# Fitting a minibinder to a Deinococcus response regulator

How does a small protein cover greasy side chains when charged ones, which prefer to stay in water, sit right beside them? That was the problem posed by this site on a response regulator from Deinococcus, where helix and loop formed a chemically mixed surface.

The target sequence was: MTMYTGTLDAPLRHTPPILLVEDGGAMRTLQRFLLQREGWPLLECRDLADARAVLATTTPALVILDVKLPSGSGLELLPLIDRSRTRVLVMSGAAAEADLAPGVADAFLAKPFELSTFTALIEQLTN

The starting minibinder, 69 residues long, was: DDDDEEELEKRIKREVEKHKFKSVDDVVRFFLRQLRKLQGADRSERRIAERILERLLEEQLQQFQRAAQ

Here is the predicted structure of the unmutated complex.
Amino acid sequence: MTMYTGTLDAPLRHTPPILLVEDGGAMRTLQRFLLQREGWPLLECRDLADARAVLATTTPALVILDVKLPSGSGLELLPLIDRSRTRVLVMSGAAAEADLAPGVADAFLAKPFELSTFTALIEQLTN
Amino acid sequence: DDDDEEELEKRIKREVEKHKFKSVDDVVRFFLRQLRKLQGADRSERRIAERILERLLEEQLQQFQRAAQ
Repeated sequence: MTMYTGTLDAPLRHTPPILLVEDGGAMRTLQRFLLQREGWPLLECRDLADARAVLATTTPALVILDVKLPSGSGLELLPLIDRSRTRVLVMSGAAAEADLAPGVADAFLAKPFELSTFTALIEQLTN
Repeated sequence: DDDDEEELEKRIKREVEKHKFKSVDDVVRFFLRQLRKLQGADRSERRIAERILERLLEEQLQQFQRAAQ
């Protein structure tokens, strides 16, 4: 489990963290930067095993999960999430969003995203 | 191979240097645009380019944050 608490543009929020489940690369770096700039406590997981361990001991404010991970589908995490306490943003590459059942997540965002769309969704899902 | 990756990195780095970022949001938008260009690439080419983009992005965020202080 990795928690980032370095120097940020905004003060660190005293809220439950956002859990980011993303394999890595430039997309993860962008998401980390944008979330940390707004002061969110952030927990980062690169695979399903780490994410399951975090969800067993932590109730995040928001889970941002990638549908495709090297170890399987991020959608496998959904049964572990208490939707009365945790919002879910599902992220996917270009092809997958049409296949999601209604109510599977609180929002969906295709990768790569538009900056303003990402920012607006995070505000929506955390307020 | 290694020669192809080095040439791709030089090309992307040249584009980054030409792009005079006015804000950190400009950096973010530039790299999101580069990632969109990769949507048509094959899996191996995309993985190589994404690794290069990650490295260059981190460099720009560090440089821009330092310069903005």

All structures were computed, and every effect on binding came from a calculated interface score rather than an experiment.

The binder met the target through its second and third helices. Each variant was compared with the reference, meaning the best design up to that point.

## V28A+E58L

Binder Val28, in helix 2, nestled among the target's Leu30, Phe33, Leu34 and Leu115, while Glu58, in helix 3, grazed target Thr29. With both replaced, predicted binding was weaker. Ala28 reached only Leu115, Leu58 lay against Thr29 and Phe33, and binder Leu35 lost target Pro112. Shrinking the valine probably left a hydrophobic gap, although neither substitution was tested alone.

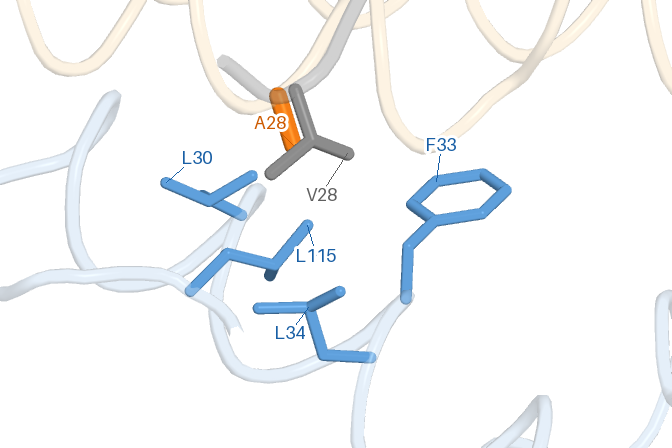
V28A is shown with the old side chain in gray, the new one in orange, and target Leu30, Phe33, Leu34 and Leu115 in blue. Only one of the repeated predictions is pictured each time, with dashes for its possible hydrogen bonds; the discussion ignores those that don't recur across predictions.

## L32Q

Leu32, in binder helix 2, rested against the target's Leu30, Phe113 and Leu115. Glutamine here improved predicted binding, and this variant became the reference. Gln32 contacted target Met27, Pro112 and Phe113 and hydrogen-bonded to the Phe113 backbone, something a leucine side chain cannot do.

The pose also shifted. Binder Asp25 lost its salt bridge to target Arg37 and approached the like-charged Glu114. Target Leu115 exchanged binder Arg29 for Val24, and binder Val28 left target Phe33. The new hydrogen bond plausibly outweighed the losses.

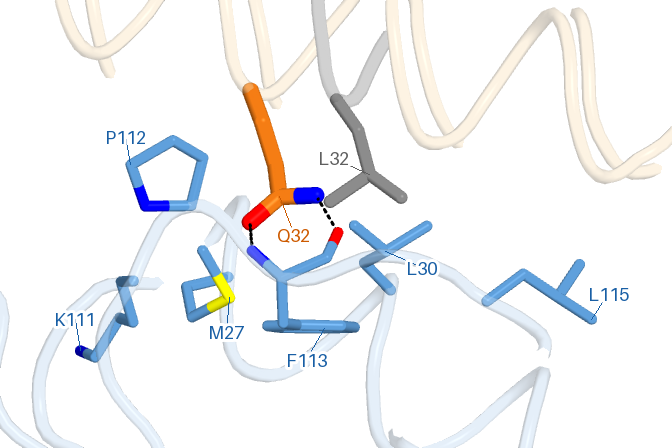
L32Q is shown with target Met27, Leu30, Lys111, Pro112, Phe113 and Leu115.

## Q63E

Gln63, in binder helix 3, had no lasting contact with the target. Predicted binding was unchanged with glutamate, so the reference stood. Glu63 found no partner either, which probably explained the result, though binder Glu50 gained contact with target Gly24.

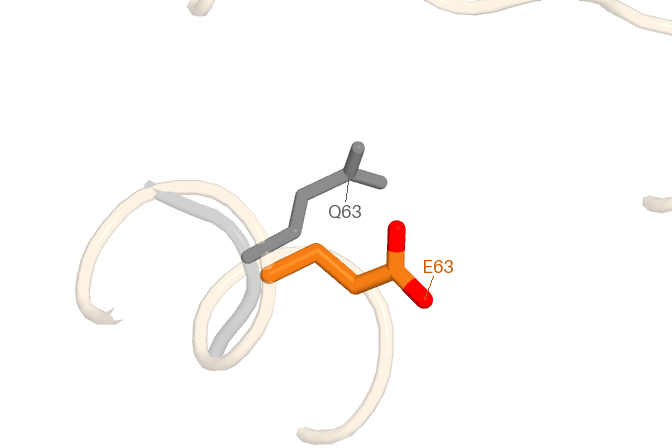
Q63E is shown with no target residue near enough to draw.

## E54D

Binder Glu54, in helix 3, lay against the target's Gly25 and Ala26. Shortening it by one carbon was predicted to be tolerated, without earning a place in the reference. Asp54 kept both contacts and added a hydrogen bond to target Thr29. Either acid apparently fitted this spot.

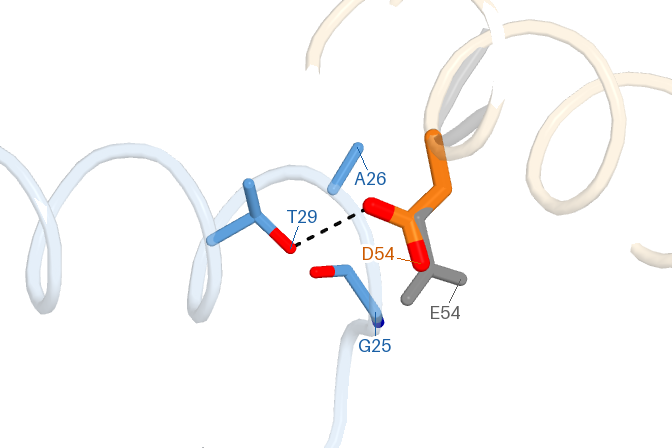
E54D is shown beside target Gly25, Ala26 and Thr29.

## V28F+R66H

Binder Val28 now touched target Leu30 and Leu34, and Arg66, in the binder's tail, brushed target Gly6, Thr7 and Asp9. The variant was inferior by the score. Yet Phe28 added target Phe33 and Leu115, His66 met target Tyr4, and binder Asp25 no longer sat near target Glu114. These contacts did not explain the decline; the ring may have been too bulky, but the histidine could also have contributed.

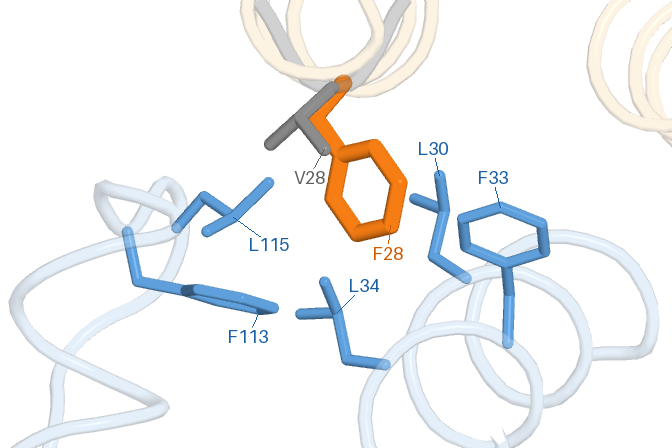
V28F is shown among target Leu30, Phe33, Leu34, Phe113 and Leu115.

## Q65R+R66V

In the binder's tail, Gln65 leaned on target Phe33, and Arg66 skimmed the target's N-terminal stretch. Replacing both left predicted binding unchanged. Arg65 touched target Tyr4 and Phe33, and Val66 touched target Leu8. Contacts made by a presumably mobile tail seemed to be worth little, and neither substitution was kept.

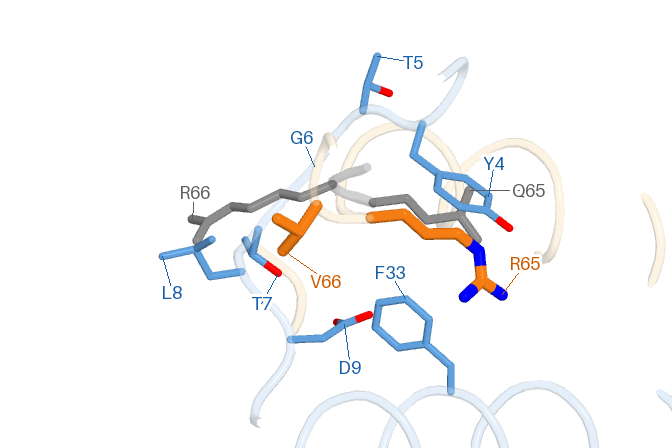
Q65R+R66V is shown with target Tyr4 through Asp9 and Phe33.

## E54L+A68H

Binder Glu54 covered target Gly25 and Ala26, whereas Ala68, in the tail, had no regular partner. This pair was predicted to be severely damaging. The binder could no longer be placed reliably, so there were no new contacts to read. Losing the interfacial acid was the likelier cause, though this variant did not isolate it.

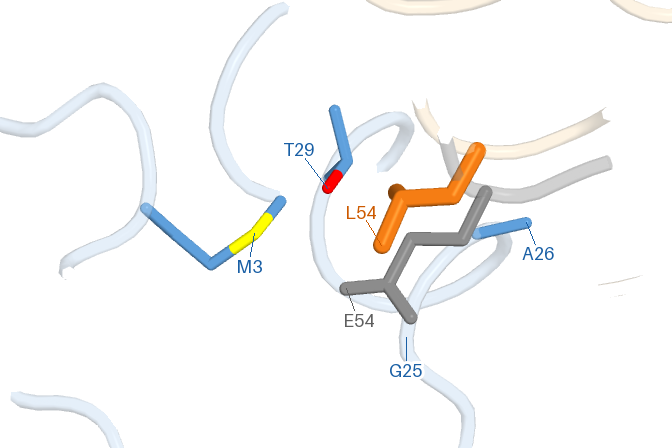
E54L is shown with target Met3, Gly25, Ala26 and Thr29.

## L35M+R66K

Leu35, in binder helix 2, touched target Ala26, while binder Arg66 lay at the fringe of target Gly6, Thr7 and Asp9. The variant was level by the score and was set aside. Met35 reached both Ala26 and Met27 of the target, Lys66 met Asp9, and binder Glu50 hydrogen-bonded to the Ala26 backbone. Methionine probably did much the same hydrophobic job as leucine.

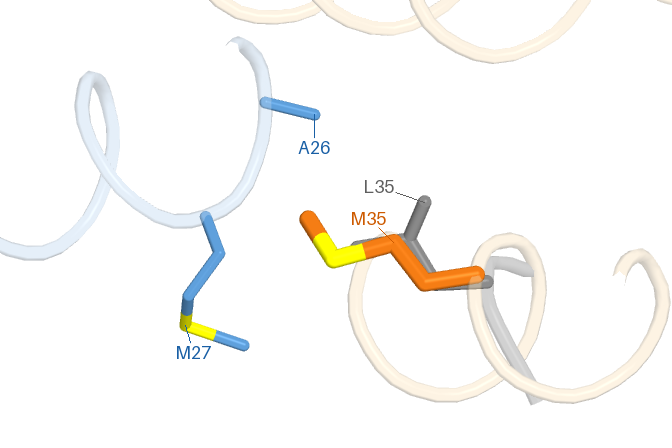
L35M is shown next to target Ala26 and Met27.

## R66T

Here binder Arg66, with its faint contacts to target Gly6, Thr7 and Asp9, was changed alone. Predicted binding held steady, as did the reference. Thr66 made no persistent contact, suggesting that the arginine had contributed little.

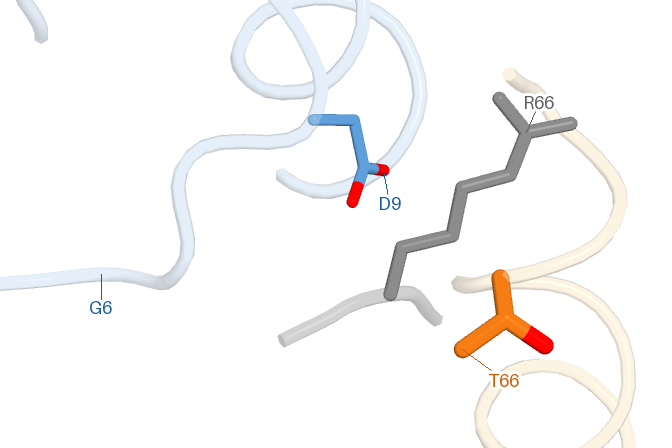
R66T is shown with target Gly6 and Asp9.

## F64Y

Phe64, at the end of binder helix 3, only just reached target Phe33. Adding a hydroxyl was predicted to be tolerated but was not adopted. Tyr64 settled against Phe33, binder Gln32 picked up target Leu30, and binder Asp25 moved clear of target Glu114. These contacts looked helpful and left the lack of gain unexplained.

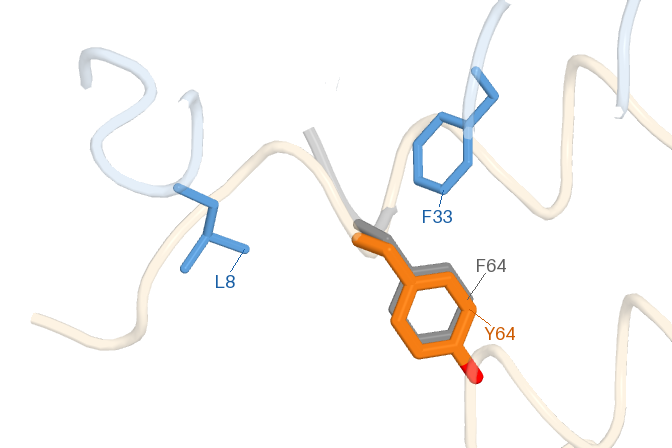
F64Y is shown with target Leu8 and Phe33.

## E54F

This variant put an aromatic ring in place of binder Glu54, over target Gly25 and Ala26. Predicted binding was far weaker, and no trustworthy pose emerged. Taken with the aspartate and leucine variants, this suggested that the position needed a polar, perhaps specifically acidic, side chain. Bulk alone was a poorer explanation, since leucine is close to glutamate in size.

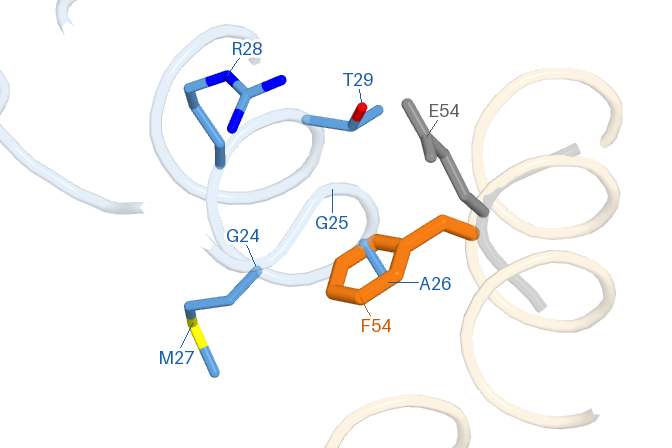
E54F is shown laid onto the reference pose, with target Gly24 through Thr29.

## F21L+E50D

Phe21, in a binder loop, made no consistent target contact, and Glu50, in helix 3, grazed target Ala26. Predicted binding was stronger, and both substitutions joined L32Q in the reference. Leu21 stayed out of the interface, but Asp50 sat against target Gly24 and hydrogen-bonded to the backbone of Gly25 and Ala26.

Why might that have helped? The first turn of a helix exposes backbone NH groups, and a short carboxylate is well suited to capping them. That made Asp50 the likelier contributor, although an indirect effect of Leu21 could not be excluded.

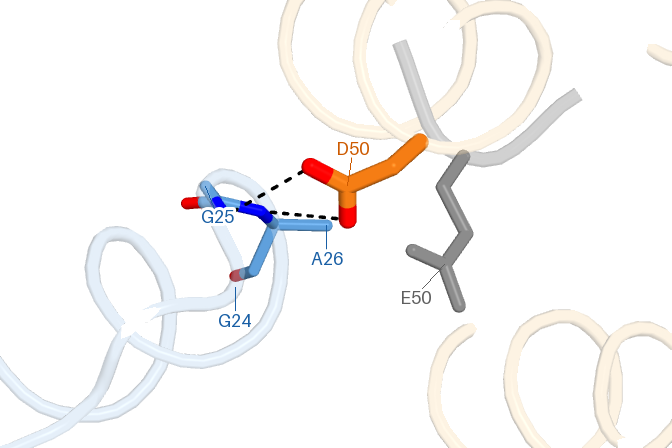
E50D is shown with target Gly24, Gly25 and Ala26.

## K22R+Q63E

Neither Lys22, in a binder loop, nor Gln63, in helix 3, engaged the target. Predicted binding was unchanged, and the pair was dropped. The new side chains also stayed clear, the probable reason for the tie. Elsewhere, binder Val28 traded target Leu30 for Leu115, and binder Ala68 met target Leu8.

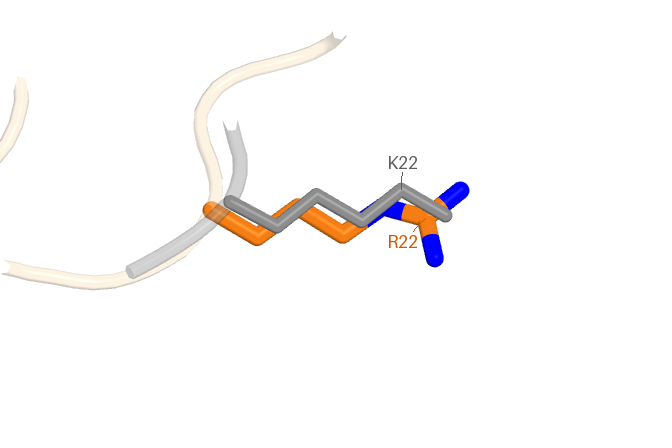
K22R is shown with no target residue within drawing distance.

## L53K

Leu53, in binder helix 3, made only glancing contact with target Ala26. Lysine sharply reduced predicted binding, leaving no dependable model of the complex. So slight a contact could not account for that. The leucine may have supported the binder's own helical packing, or the positive charge may have disturbed nearby Asp50 at the start of the target helix.

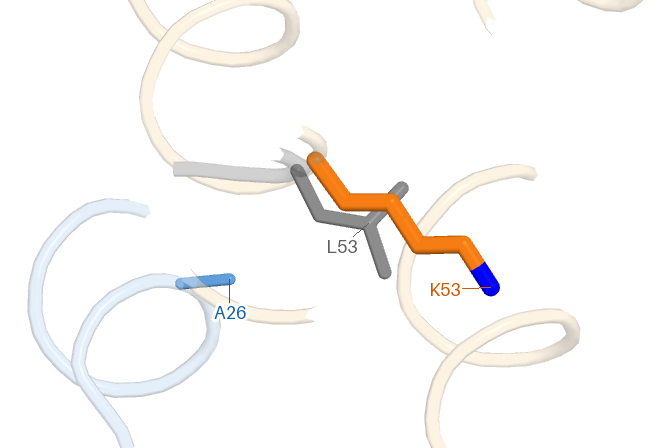
L53K is shown beside target Ala26.

## E58Q+Q63E

In binder helix 3, Glu58 brushed target Thr29 and Gln63 had no stable partner. Swapping acid and amide was predicted to be neutral, and the reference remained. Gln58 still only brushed Thr29 and Glu63 stayed free, so charge seemed unimportant at these positions. Binder Val24 and Val28 gained contacts with target Arg37 and Leu115, respectively.

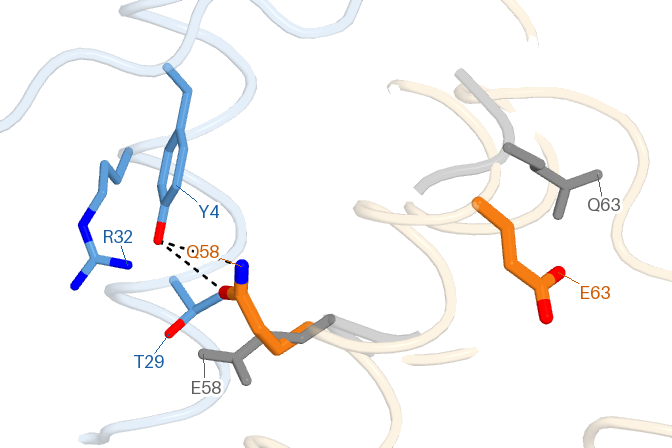
E58Q+Q63E is shown with target Tyr4, Thr29 and Arg32.

## D42P+Q60A

Asp42, in a binder loop, and Gln60, in helix 3, both lay outside the interface. The variant matched the reference by the score and did not replace it. Neither new residue engaged the target, and presumably the loop accommodated proline as readily as the helix did alanine.

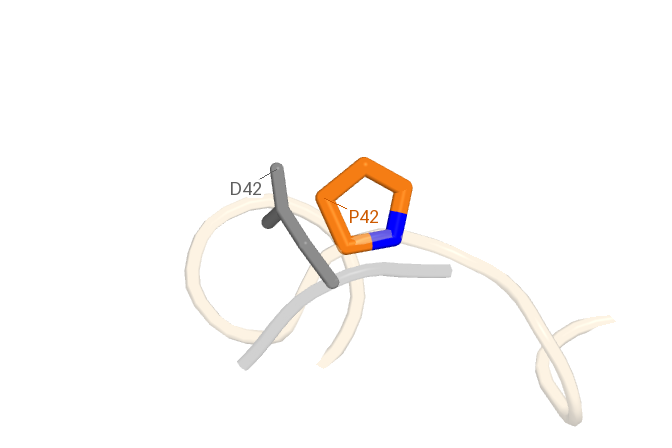
D42P is shown without target residues, none being close enough.

## E58S

Binder Glu58, lightly touching target Thr29, was cut back to serine. Predicted binding was unchanged, so glutamate stayed. Ser58 kept the same marginal contact, which again suggested a peripheral position.

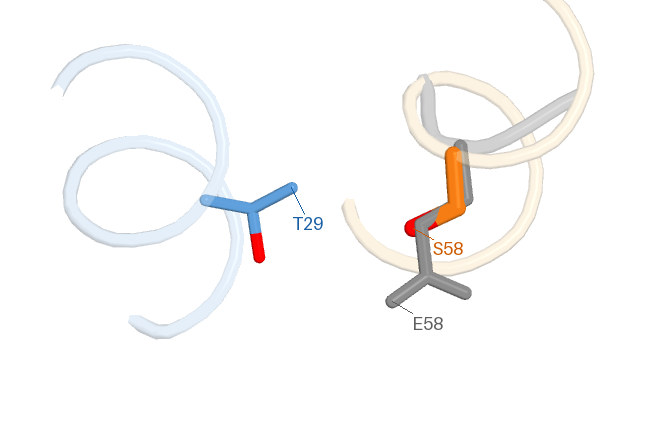
E58S is shown near target Thr29.

## The design carrying F21L+L32Q+E50D

The best design overall was: DDDDEEELEKRIKREVEKHKLKSVDDVVRFFQRQLRKLQGADRSERRIADRILERLLEEQLQQFQRAAQ

It was superior to the starting design by the score, and its interface was modelled with confidence.

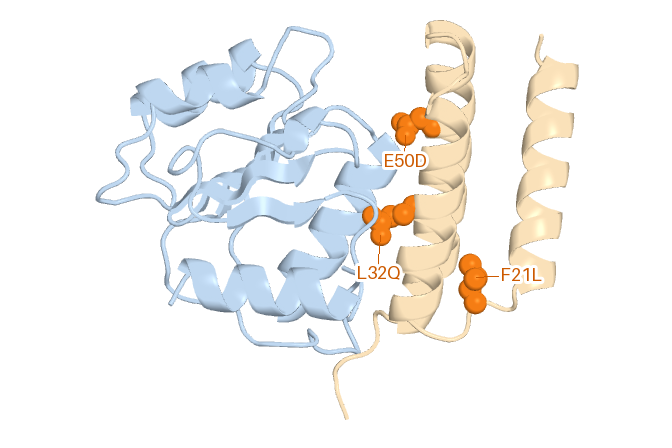
The whole final complex is shown with the target in pale blue, the binder in pale orange, and the side chains of F21L+L32Q+E50D as orange spheres.

What, then, did this target want? The predictions favored a hydrophobic patch flanked by polar side chains that reached the target's backbone. Binder Val24, Val28, Leu35, Leu57 and Leu61 supplied the patch, together covering target Ala26, Met27, Leu30, Phe33, Leu34, Phe113 and Leu115. On one side, binder Gln32 bonded to the backbone of target Phe113, and binder Arg29 formed a salt bridge with target Glu114. On the other, binder Asp50, tested only alongside Leu21, bonded to the backbone of target Gly25 and Ala26, and either acid served at binder position 54, near target Thr29.

The predictions argued against hydrophobic replacements at binder position 54 and against lysine at 53. More tentatively, they favored valine at 28 over a much smaller or larger side chain. Changes at binder positions 63 to 66 brought no predicted gain, even when they added contacts.